Researcher: The target is an HPr family phosphocarrier protein from a Planctomycetaceae bacterium: MGDDSSFNGDSVRRSVRLECANGLHLTPITALVKKASEFGADIRIRFDGKMANAKSAMDLMLLGATFGAELDVEVTGDDALPAMEAIASVLAEKRD

The starting antibody Fv, with its heavy chain (HC) and light chain (LC) each numbered sequentially, is: VH: QVQLVQSGAEVKKPGSSVKVSCKASGYTFSDYTIHWVRQAPGQGLEWIGWILPAIDMIEYNEKFKGKATITADESTNTAYMELSSLRSEDTAVYYCARGKDGGGLEYWGQGTLVTVSS VL: DIQMTQSPSTLSASVGDRVTITCRSSQSLGKYGGINWLEWYQQKPGKAPKLLIYKASSLQSGVPARFSGSGSGTEFTLTISSLQPDDFATYYCFQDFGLSETFGQGTKVEVK

The predicted pose of the binder on its target:
């Protein structure tokens, strides 16, 4: 168990650039919460000294992330690797 | 094409309640906000609240907390707004509208007249 | 809550006039990311409102080019460059910057 994943209880971390032209507003937040909720993992996103639970629309709104923001994504759990890929994909999706 | 079709006009007595429906078609219902807006006769527009069905997130104008209850049924692509403890000043046309990515209420229902009289 | 104040409340104009309507917000609508979350709507009696402008200055699809929006922060303007007969209506600004959203009180544009 634990071939390519982090086993020792640590998180998977990645910096992801937000490519939504209108920032992290209700439409991308909806996509993110829906995707994050498919996973059991604990998914945290940090920006500008604030932290959001990616399964909480309110937390994500309060993050105040704008186009081009560098978001620190941390995922912990058995499904952390596929969760990270899915979340990074949603955050990096261009939205006009 | 996006459509929002509302339930028909209602005549209610003070103290009763009413539930207005807004059936959506032509888009992925759960992915967009549905807003409720009212307009009393001769008055301006007043925002009541919105629901985002995919994540079951609801926001209300503070004035309408405890008065309005917004819900959605994804199986029928229908949003609802229920008003309780009706008073004569609740007489208005009630609209549903769909929010859009990039801001604004792009599509509107036809309106539902709710008349509260004894 | 964010208060939205329109001026004037009523405006008398003739076909061909340049019409300007102002909307002021109690706090900046462009605080996060520079996008100003303000919309303009047109409403005719007995009809639902129609979206004209979003994000302060973006023209909604199908809206005539004589309509334009400008402004940022706390002060915004809707301009009709040459008023047409179809433009006699009531106009509302709307903020969707906050979770709790707000209409202005409206500006009625009527025949002089």
């Amino acid at each position: 168990m634990g071939d390519d994943s982090s086993f020792n209880g640590d998180s998977v971390r990645r910096s992801v650039r937000l490519e939504c032209a209108n920032g992290l507003h209700l439409t991308p937040i909806t996509a993110l919460v829906k995707k994050a909720s498919e996973f059991g993992a604990d998914i945290r996103i940090r920006f500008d000294g604030k932290m959001a639970n990616a399964k909480s629309a309110m937390d994500l709104m309060l993050l105040g992330a704008t186009f081009g923001a560098e978001l620190d994504v941390e995922v912990t759990g058995d499904d952390a690797l596929p969760a990270m890929e899915a979340i990074a994909s949603v955050l990096a999706e261009k939205r006009d | 094409q996006v459509q929002l079709v509302q339930s028909g006009a209602e005549v209610k007595k003070p103290g009763s309640s009413v539930k207005v429906s807004c059936k959506a078609s032509g888009y992925t219902f759960s992915d967009y906000t549905i807003h409720w807006v009212r307009q009393a006769p001769g008055q301006g527009l007043e925002w009541i609240g919105w629901i985002l069905p995919a994540i079951d997130m609801i926001e209300y104008n503070e004035k309408f907390k405890g008065k309005a209850t917004i819900t959605a049924d994804e199986s029928t692509n229908t949003a609802y707004m229920e008003l309780s403890s009706l008073r004569s000043e609740d007489t208005a046309v009630y609209y549903c509208a769909r929010g859009k990515d990039g801001g604004g209420l792009e599509y509107w229902g036809q309106g539902t007249l709710v008349t509260v009289s004894s | 809550d964010i208060q939205m104040t329109q001026s004037p409340s009523t405006l008398s104009a003739s076909v061909g006039d340049r019409v300007t309507i102002t909307c002021r917000s109690s706090q900046s609508l462009g605080k996060y990311g520079g996008i100003n979350w303000l919309e303009w709507y047109q409403q005719k009696p007995g009809k639902a409102p129609k979206l004209l402008i979003y994000k302060a200055s973006s023209l909604q699809s199908g809206v005539p080019a004589r309509f334009s929006g400008s402004g940022s922060g706390t002060e915004f303007t809707l301009t009709i460059s040459s008023l047409q007969p179809d433009d006699f209506a009531t106009y509302y600004c709307f903020q969707d910057f906050g979770l709790s959203e707000t209409f202005g009180q409206g500006t009625k544009v009527e025949v002089k």

Modeller: All structures and binding effects here are computed, not measured.

Researcher: Identify the impact of LC Gly98 to Phe on binding strength.

Modeller: Predicted binding strength increases. Glycine in this CDR-L3 position makes no steady contact, whereas the phenyl ring lies against target Leu26 and Met61. Covering those nonpolar side chains probably outweighs the loss of HC Met57's contact with target Ala57. This candidate becomes the reference.

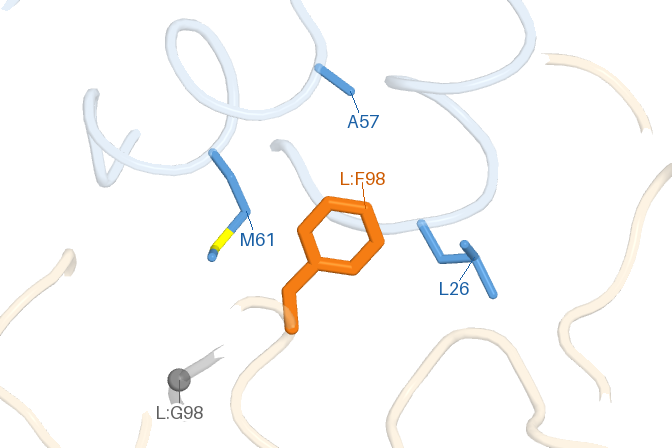
LC Gly98 to Phe with target Leu26, Ala57 and Met61, showing the old side chain in gray, the new in orange and target residues in blue. The close-ups each come from a single predicted structure, whose polar contacts are dashed; the discussion ignores those that don't recur across predictions.

Researcher: Any binding penalty from LC Tyr32 to Leu?

Modeller: None predicted, and no bonus either. This CDR-L1 residue trades target Leu62 for Gly64, and HC Trp50 picks up target Leu26. The exchange looks about even, so the reference stands.

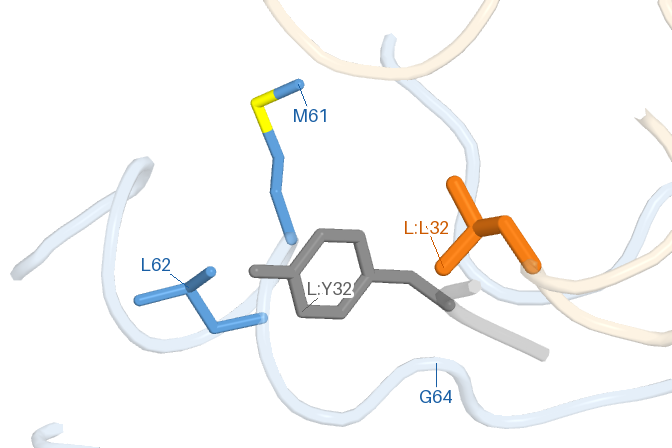
LC Tyr32 to Leu, with target Met61, Leu62 and Gly64.

Researcher: Rate LC Lys31 to Leu as positive, negative or null for affinity.

Modeller: Null, by the prediction. Neither side chain holds a steady contact. Elsewhere, HC Met57 regains target Ala57 and LC Phe98 reaches target Leu62, while LC Leu99 loses target Met61. The edit is not kept.

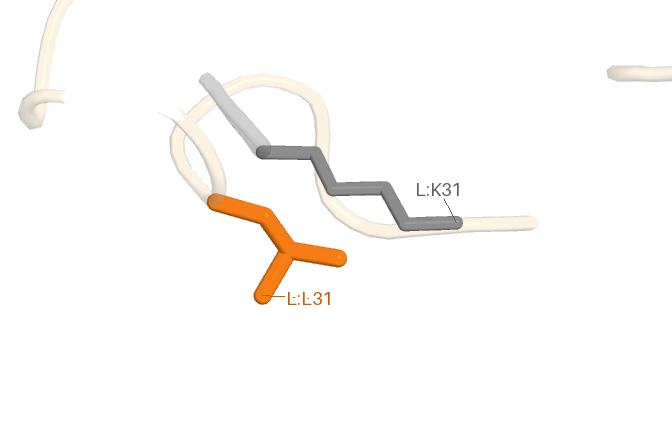
LC Lys31 to Leu, with no target residue near enough to draw.

Researcher: What's the effect of HC Ile55 to Glu with LC Leu99 to Gln?

Modeller: Negative, and the predicted drop is large. In the reference, HC Ile55 in CDR-H2 rests on target Val33, and LC Leu99 on target Met58 and Met61. The candidate has no reliable pose. Polar groups are costly to bury against such greasy partners, though either edit could be responsible.

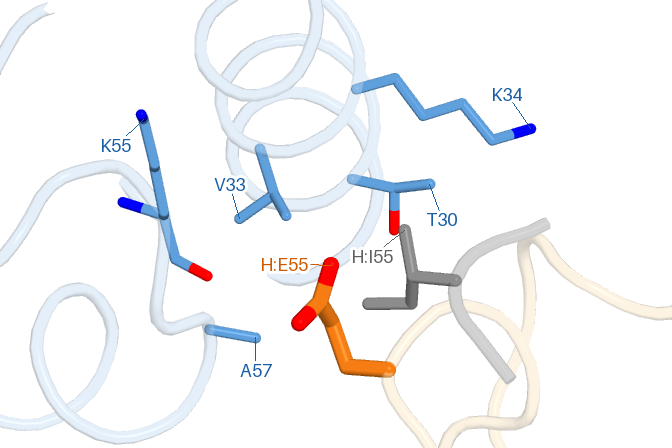
HC Ile55 to Glu, with target Thr30, Val33, Lys34, Lys55 and Ala57.

Researcher: How does binding strength respond to LC Lys31 to Leu, Tyr32 to Leu and Phe97 to Asn together?

Modeller: It increases greatly in the prediction, making this the reference. LC Leu32 now nestles against target His25 and Met61, where the tyrosine met Leu62, and LC Leu31 grazes target Gly64. LC Phe97 only brushed target Met61, and the asparagine has no steady contact. LC Phe98 loses that methionine, while HC Trp50 and Leu52 gain target Leu26 and Thr30, respectively.

Each leucine was neutral alone. Perhaps removing the ring at LC position 97 lets the loops settle differently, but that edit is not isolated, so the credit belongs to the set.

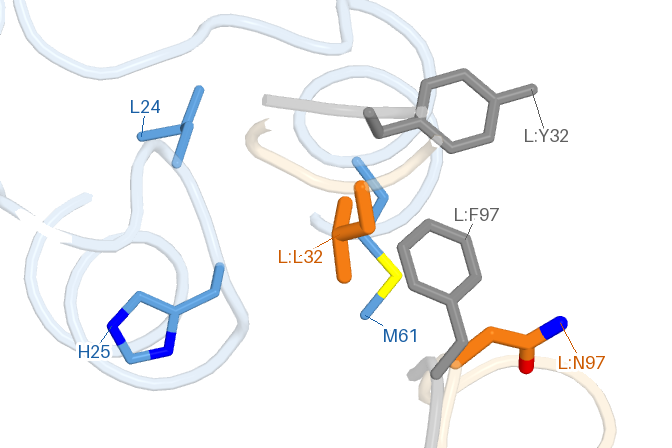
LC Tyr32 to Leu and Phe97 to Asn, with target Leu24, His25 and Met61.

Researcher: Is there a penalty for HC Ile55 to Asn with HC Met57 to Ser?

Modeller: Yes, a heavy predicted penalty, with no trustworthy pose. The isoleucine covers target Val33, and the methionine spans target Ala57 and Met61. Small polar replacements would probably leave that hydrophobic surface poorly covered. The reference holds.

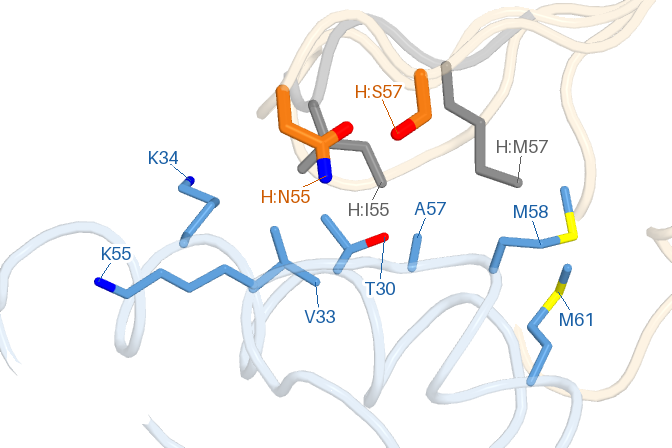
HC Ile55 to Asn and Met57 to Ser, with target residues including Val33, Ala57 and Met61.

Researcher: How would you rate HC Leu52 to Glu with LC Gly34 to Ile for affinity?

Modeller: Strongly negative, most likely; the modelled complex is too uncertain to read. HC Leu52 normally sits on target Leu26 and Thr30, an unwelcoming place for a carboxylate. LC Gly34 just skims target Thr66, and a branched side chain might crowd or strain that loop. The two effects cannot be separated.

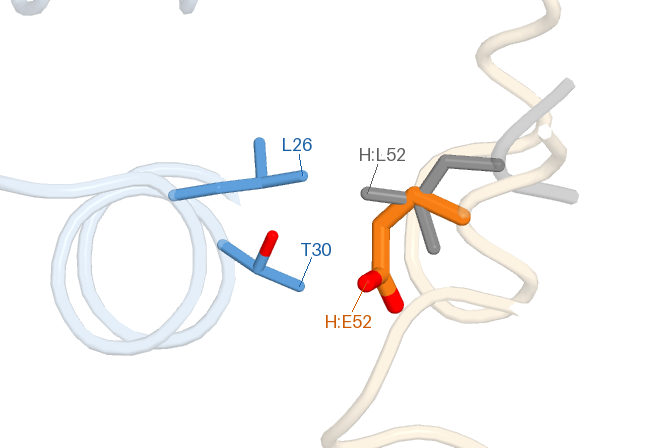
HC Leu52 to Glu, with target Leu26 and Thr30.

Researcher: What does HC Leu52 to Tyr do to binding?

Modeller: Negative, as predicted against the reference. Tyrosine keeps target Leu26 and hydrogen-bonds to Thr30 in place of packing against it. HC Asp101 also gains hydrogen bonds to target His25 and Thr27. However, the salt bridge from HC Asp31 to target Lys34 goes, as do the contacts of HC Trp50 with target Leu26 and HC Ile55 with target Val33. The larger ring may disturb its neighbours' fit.

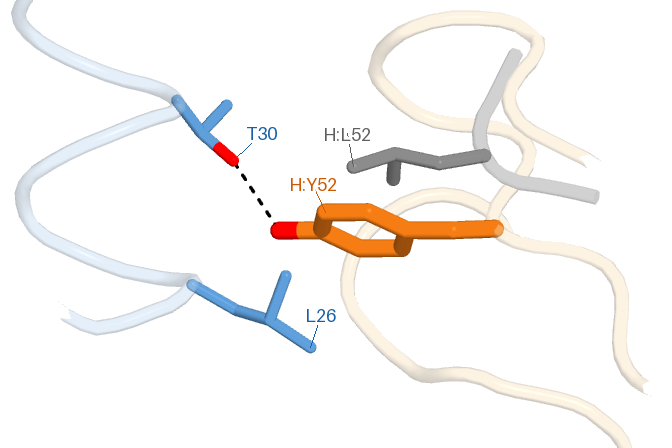
HC Leu52 to Tyr, with target Leu26 and Thr30.

Researcher: Identify the impact of HC Lys100 to Gly with LC Leu29 to Ile.

Modeller: Computed binding strength increases, and both edits enter the reference. The lysine in CDR-H3 has no steady contact, but glycine makes a backbone hydrogen bond to target Thr27, while HC Asp101 lets go of that residue. Glycine's flexibility may help the backbone approach. LC position 29 has no lasting contact either way, though a contribution from it cannot be excluded.

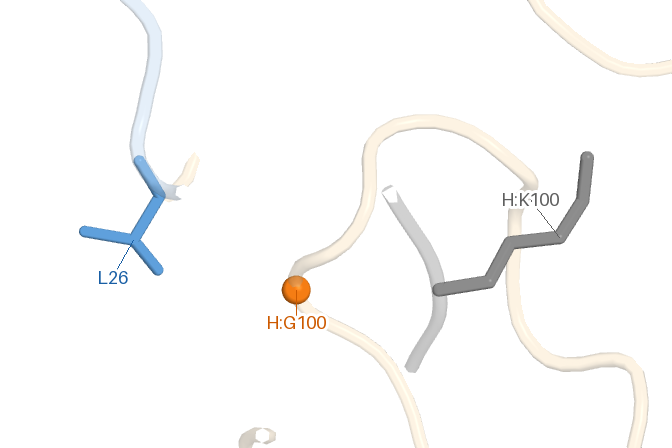
HC Lys100 to Gly, with target Leu26.

Researcher: Any penalty from HC Pro53 to Leu with LC Ser58 to Thr?

Modeller: No predicted penalty, and no bonus. Neither position engages the target before or after. HC Ile55 adds a contact with target Thr30, to no evident benefit, and the reference stays.

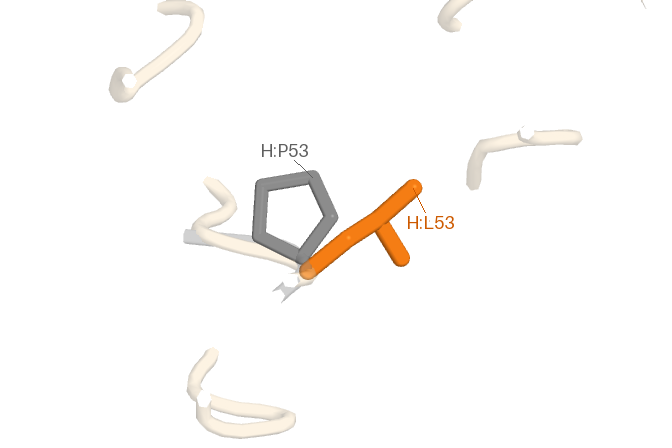
HC Pro53 to Leu, with no target residue within drawing range.

Researcher: Rate HC Leu52 to Tyr, HC Gly103 to Ser and LC Glu101 to Leu together.

Modeller: Negative for predicted affinity. The tyrosine retains target Leu26 and Thr30 and adds a hydrogen bond to Thr30, while the other two positions stay out of contact. The HC Asp31 salt bridge and the HC Gly100 backbone bond both disappear, which may outweigh the addition.

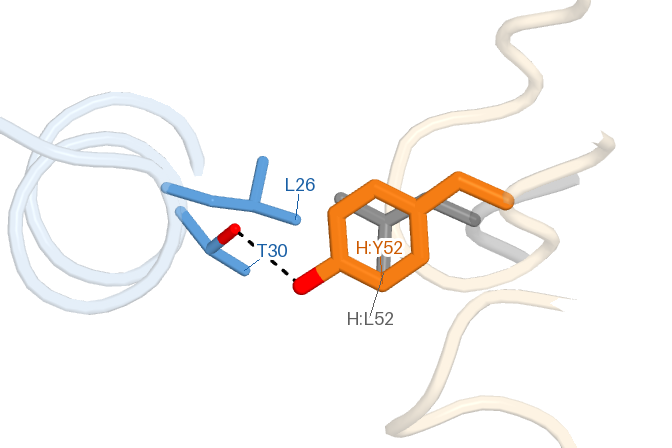
HC Leu52 to Tyr from the three-edit candidate, with target Leu26 and Thr30.

Researcher: And HC Leu52 to Tyr alone, on the present reference?

Modeller: Negative, by a wide computed margin. Tyrosine again meets both of leucine's partners and hydrogen-bonds to target Thr30. Yet the binder loses its links to target Lys34, Val33 and Thr27, through HC Asp31, Ile55 and Gly100. One extra hydrogen bond seems a poor trade for the surrounding fit.

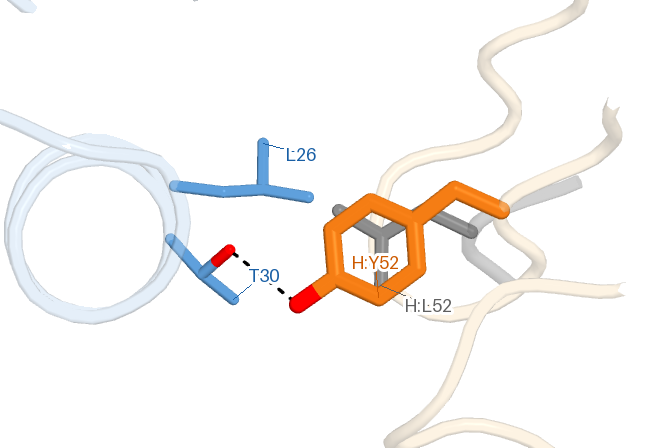
HC Leu52 to Tyr as a single edit, with target Leu26 and Thr30.

Researcher: What is the impact of HC Asp31 to Ser, Ala54 to Asn and Ile55 to Tyr?

Modeller: Predicted binding strength falls sharply, and no dependable pose emerges. All three face one target helix: HC Asp31 pairs with Lys34, HC Ala54 lightly touches Thr30 and Lys34, and HC Ile55 covers Val33. Serine removes the charge pairing, and the two larger side chains may crowd the helix, but no single edit can be blamed.

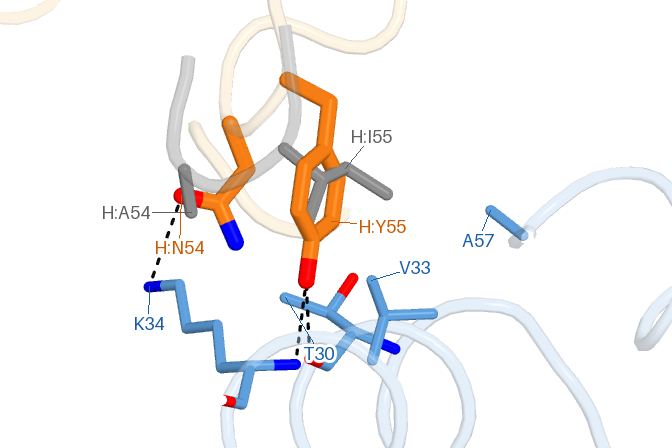
HC Ile55 to Tyr and Ala54 to Asn, with target Thr30, Val33, Lys34 and Ala57.

Researcher: Does HC Leu52 to Tyr with HC Gly103 to Ser carry a penalty?

Modeller: Yes, a large one is predicted. The reference has HC Leu52 on target Leu26 and Thr30, and HC Gly103 out of contact. This candidate cannot be placed with confidence. Tyrosine is the likelier cause, given its showing alone.

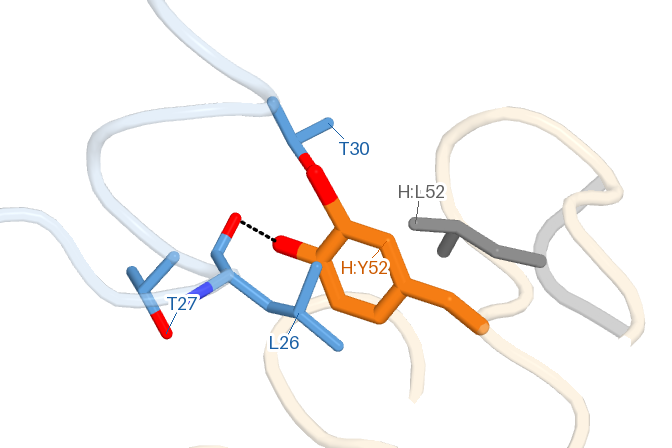
HC Leu52 to Tyr, with target Leu26, Thr27 and Thr30.

Researcher: Rate HC Thr33 to Tyr with LC Lys55 to Phe for affinity.

Modeller: Very negative in the prediction, with the pose unresolved. HC Thr33 in CDR-H1 only grazes target Leu26, but there may be no room for a ring. LC Lys55 in CDR-L2 lies against target Asn22 and hydrogen-bonds to it, a bond phenylalanine's side chain cannot make. Either could explain the fall.

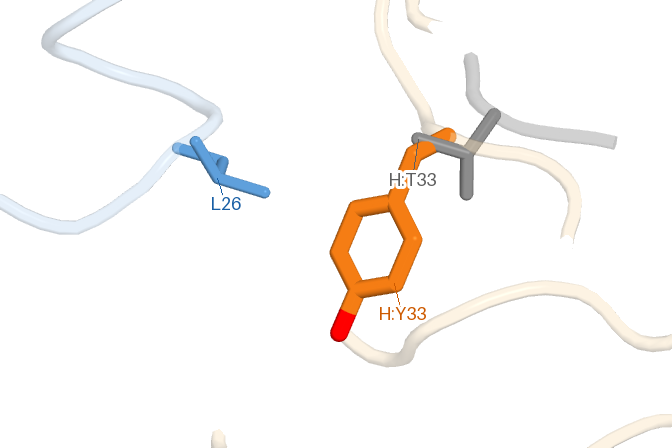
HC Thr33 to Tyr, with target Leu26.

Researcher: What about HC Leu52 to Tyr, HC Gly103 to Ser and LC Gly30 to Ser?

Modeller: Negative, and heavily so in the model. Like the glycines, neither serine holds a contact. Tyrosine keeps target Leu26 and Thr30 and adds its hydrogen bond, while HC Gly100 loses target Thr27. The salt bridge survives here, so its loss cannot be the whole explanation for the tyrosine candidates.

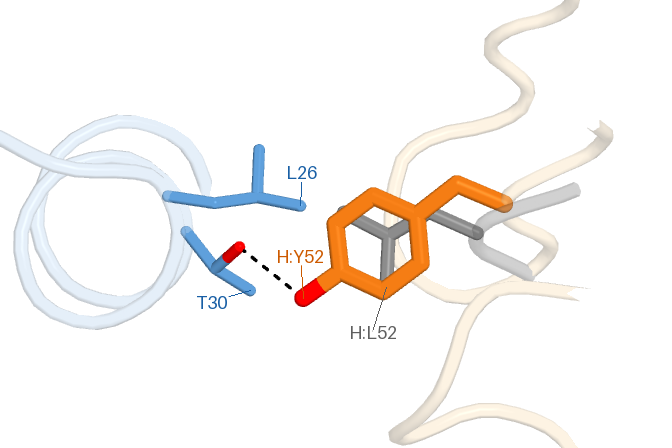
HC Leu52 to Tyr from the candidate with two serine edits, beside target Leu26 and Thr30.

Researcher: Identify the impact of HC Leu52 to Tyr, HC Gly103 to Ser and LC Asn36 to Asp.

Modeller: Predicted binding strength is essentially unaffected, so the reference remains. Tyrosine makes the same contacts, and HC Ile55 gains target Thr30, but the salt bridge and HC Gly100's bond are lost. Neither HC position 103 nor LC position 36 has a steady target contact. Since the same pair without the aspartate fares far worse, it may compensate indirectly; the contacts do not show how.

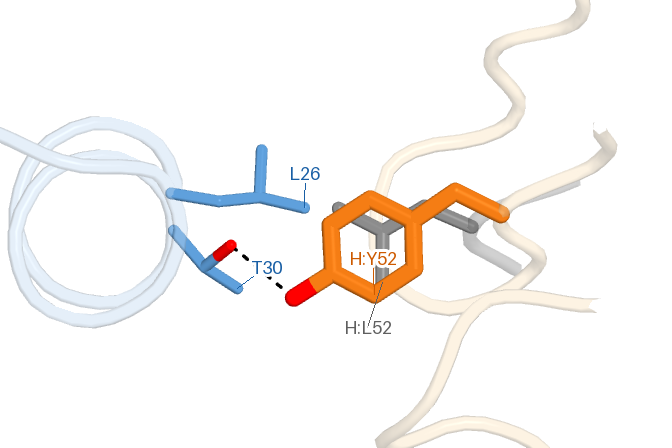
HC Leu52 to Tyr from the candidate carrying LC Asp36, with target Leu26 and Thr30.

Researcher: Any penalty from HC Gly103 to Ser by itself?

Modeller: None expected, nor a bonus. Neither residue engages the target, and the edit is not kept. That supports tyrosine as the main liability when the two are paired.

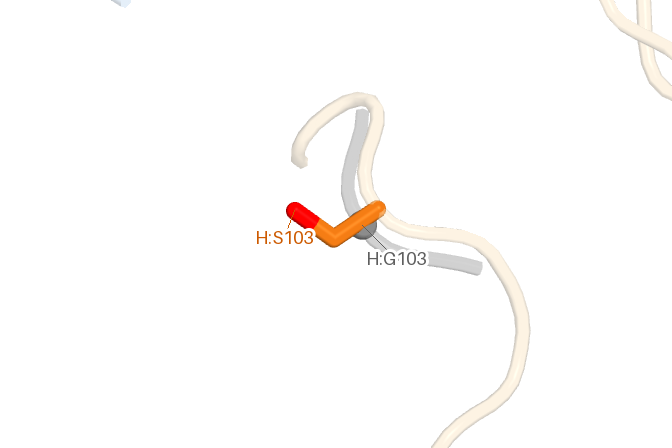
HC Gly103 to Ser, with no target residue close enough to show.

Researcher: Which design comes out best overall?

Modeller: The one carrying HC Lys100 to Gly and LC Leu29 to Ile, Lys31 to Leu, Tyr32 to Leu, Phe97 to Asn and Gly98 to Phe. It is predicted to bind far better than the start, with moderate confidence in its interface: VH: QVQLVQSGAEVKKPGSSVKVSCKASGYTFSDYTIHWVRQAPGQGLEWIGWILPAIDMIEYNEKFKGKATITADESTNTAYMELSSLRSEDTAVYYCARGGDGGGLEYWGQGTLVTVSS VL: DIQMTQSPSTLSASVGDRVTITCRSSQSIGLLGGINWLEWYQQKPGKAPKLLIYKASSLQSGVPARFSGSGSGTEFTLTISSLQPDDFATYYCFQDNFLSETFGQGTKVEVK

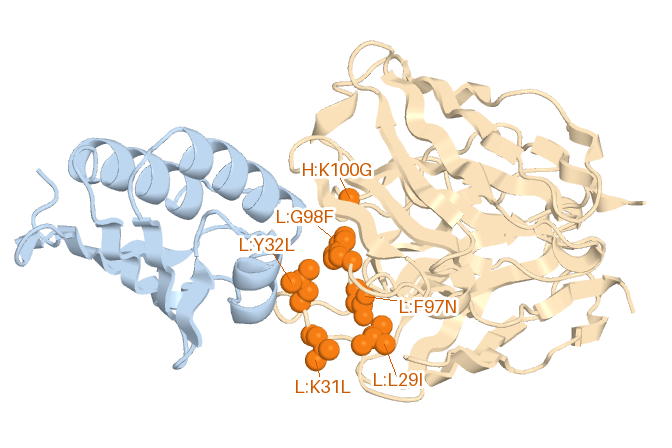
The final complex, with the target pale blue, the binder pale orange and side chains that differ from the start as orange spheres.

Researcher: What does this target want from a binder?

Modeller: The predictions favor nonpolar cover for its hydrophobic surface. HC Trp50, HC Leu52 and LC Phe98 surround target Leu26, with the leucine also on Thr30. HC Ile55 covers target Val33. HC Met57, LC Leu32 and LC Leu99 share target Met61 and extend to Ala57, His25 and Met58, respectively. LC Ile35 and Trp37 rest on target Asn22, the tryptophan also on His25.

They also favor keeping a few polar links: an acid at HC position 31 for target Lys34, a hydrogen-bond donor at LC position 55 for target Asn22, and the HC Gly100 backbone for target Thr27.

They disfavor polar or charged replacements at HC positions 52, 55 and 57 and LC position 99, and extra bulk at HC positions 33, 54 and 55, although that evidence comes from combined edits. The clearest warning is tyrosine at HC position 52, which never improves on leucine and usually lowers predicted binding despite offering a new hydrogen bond.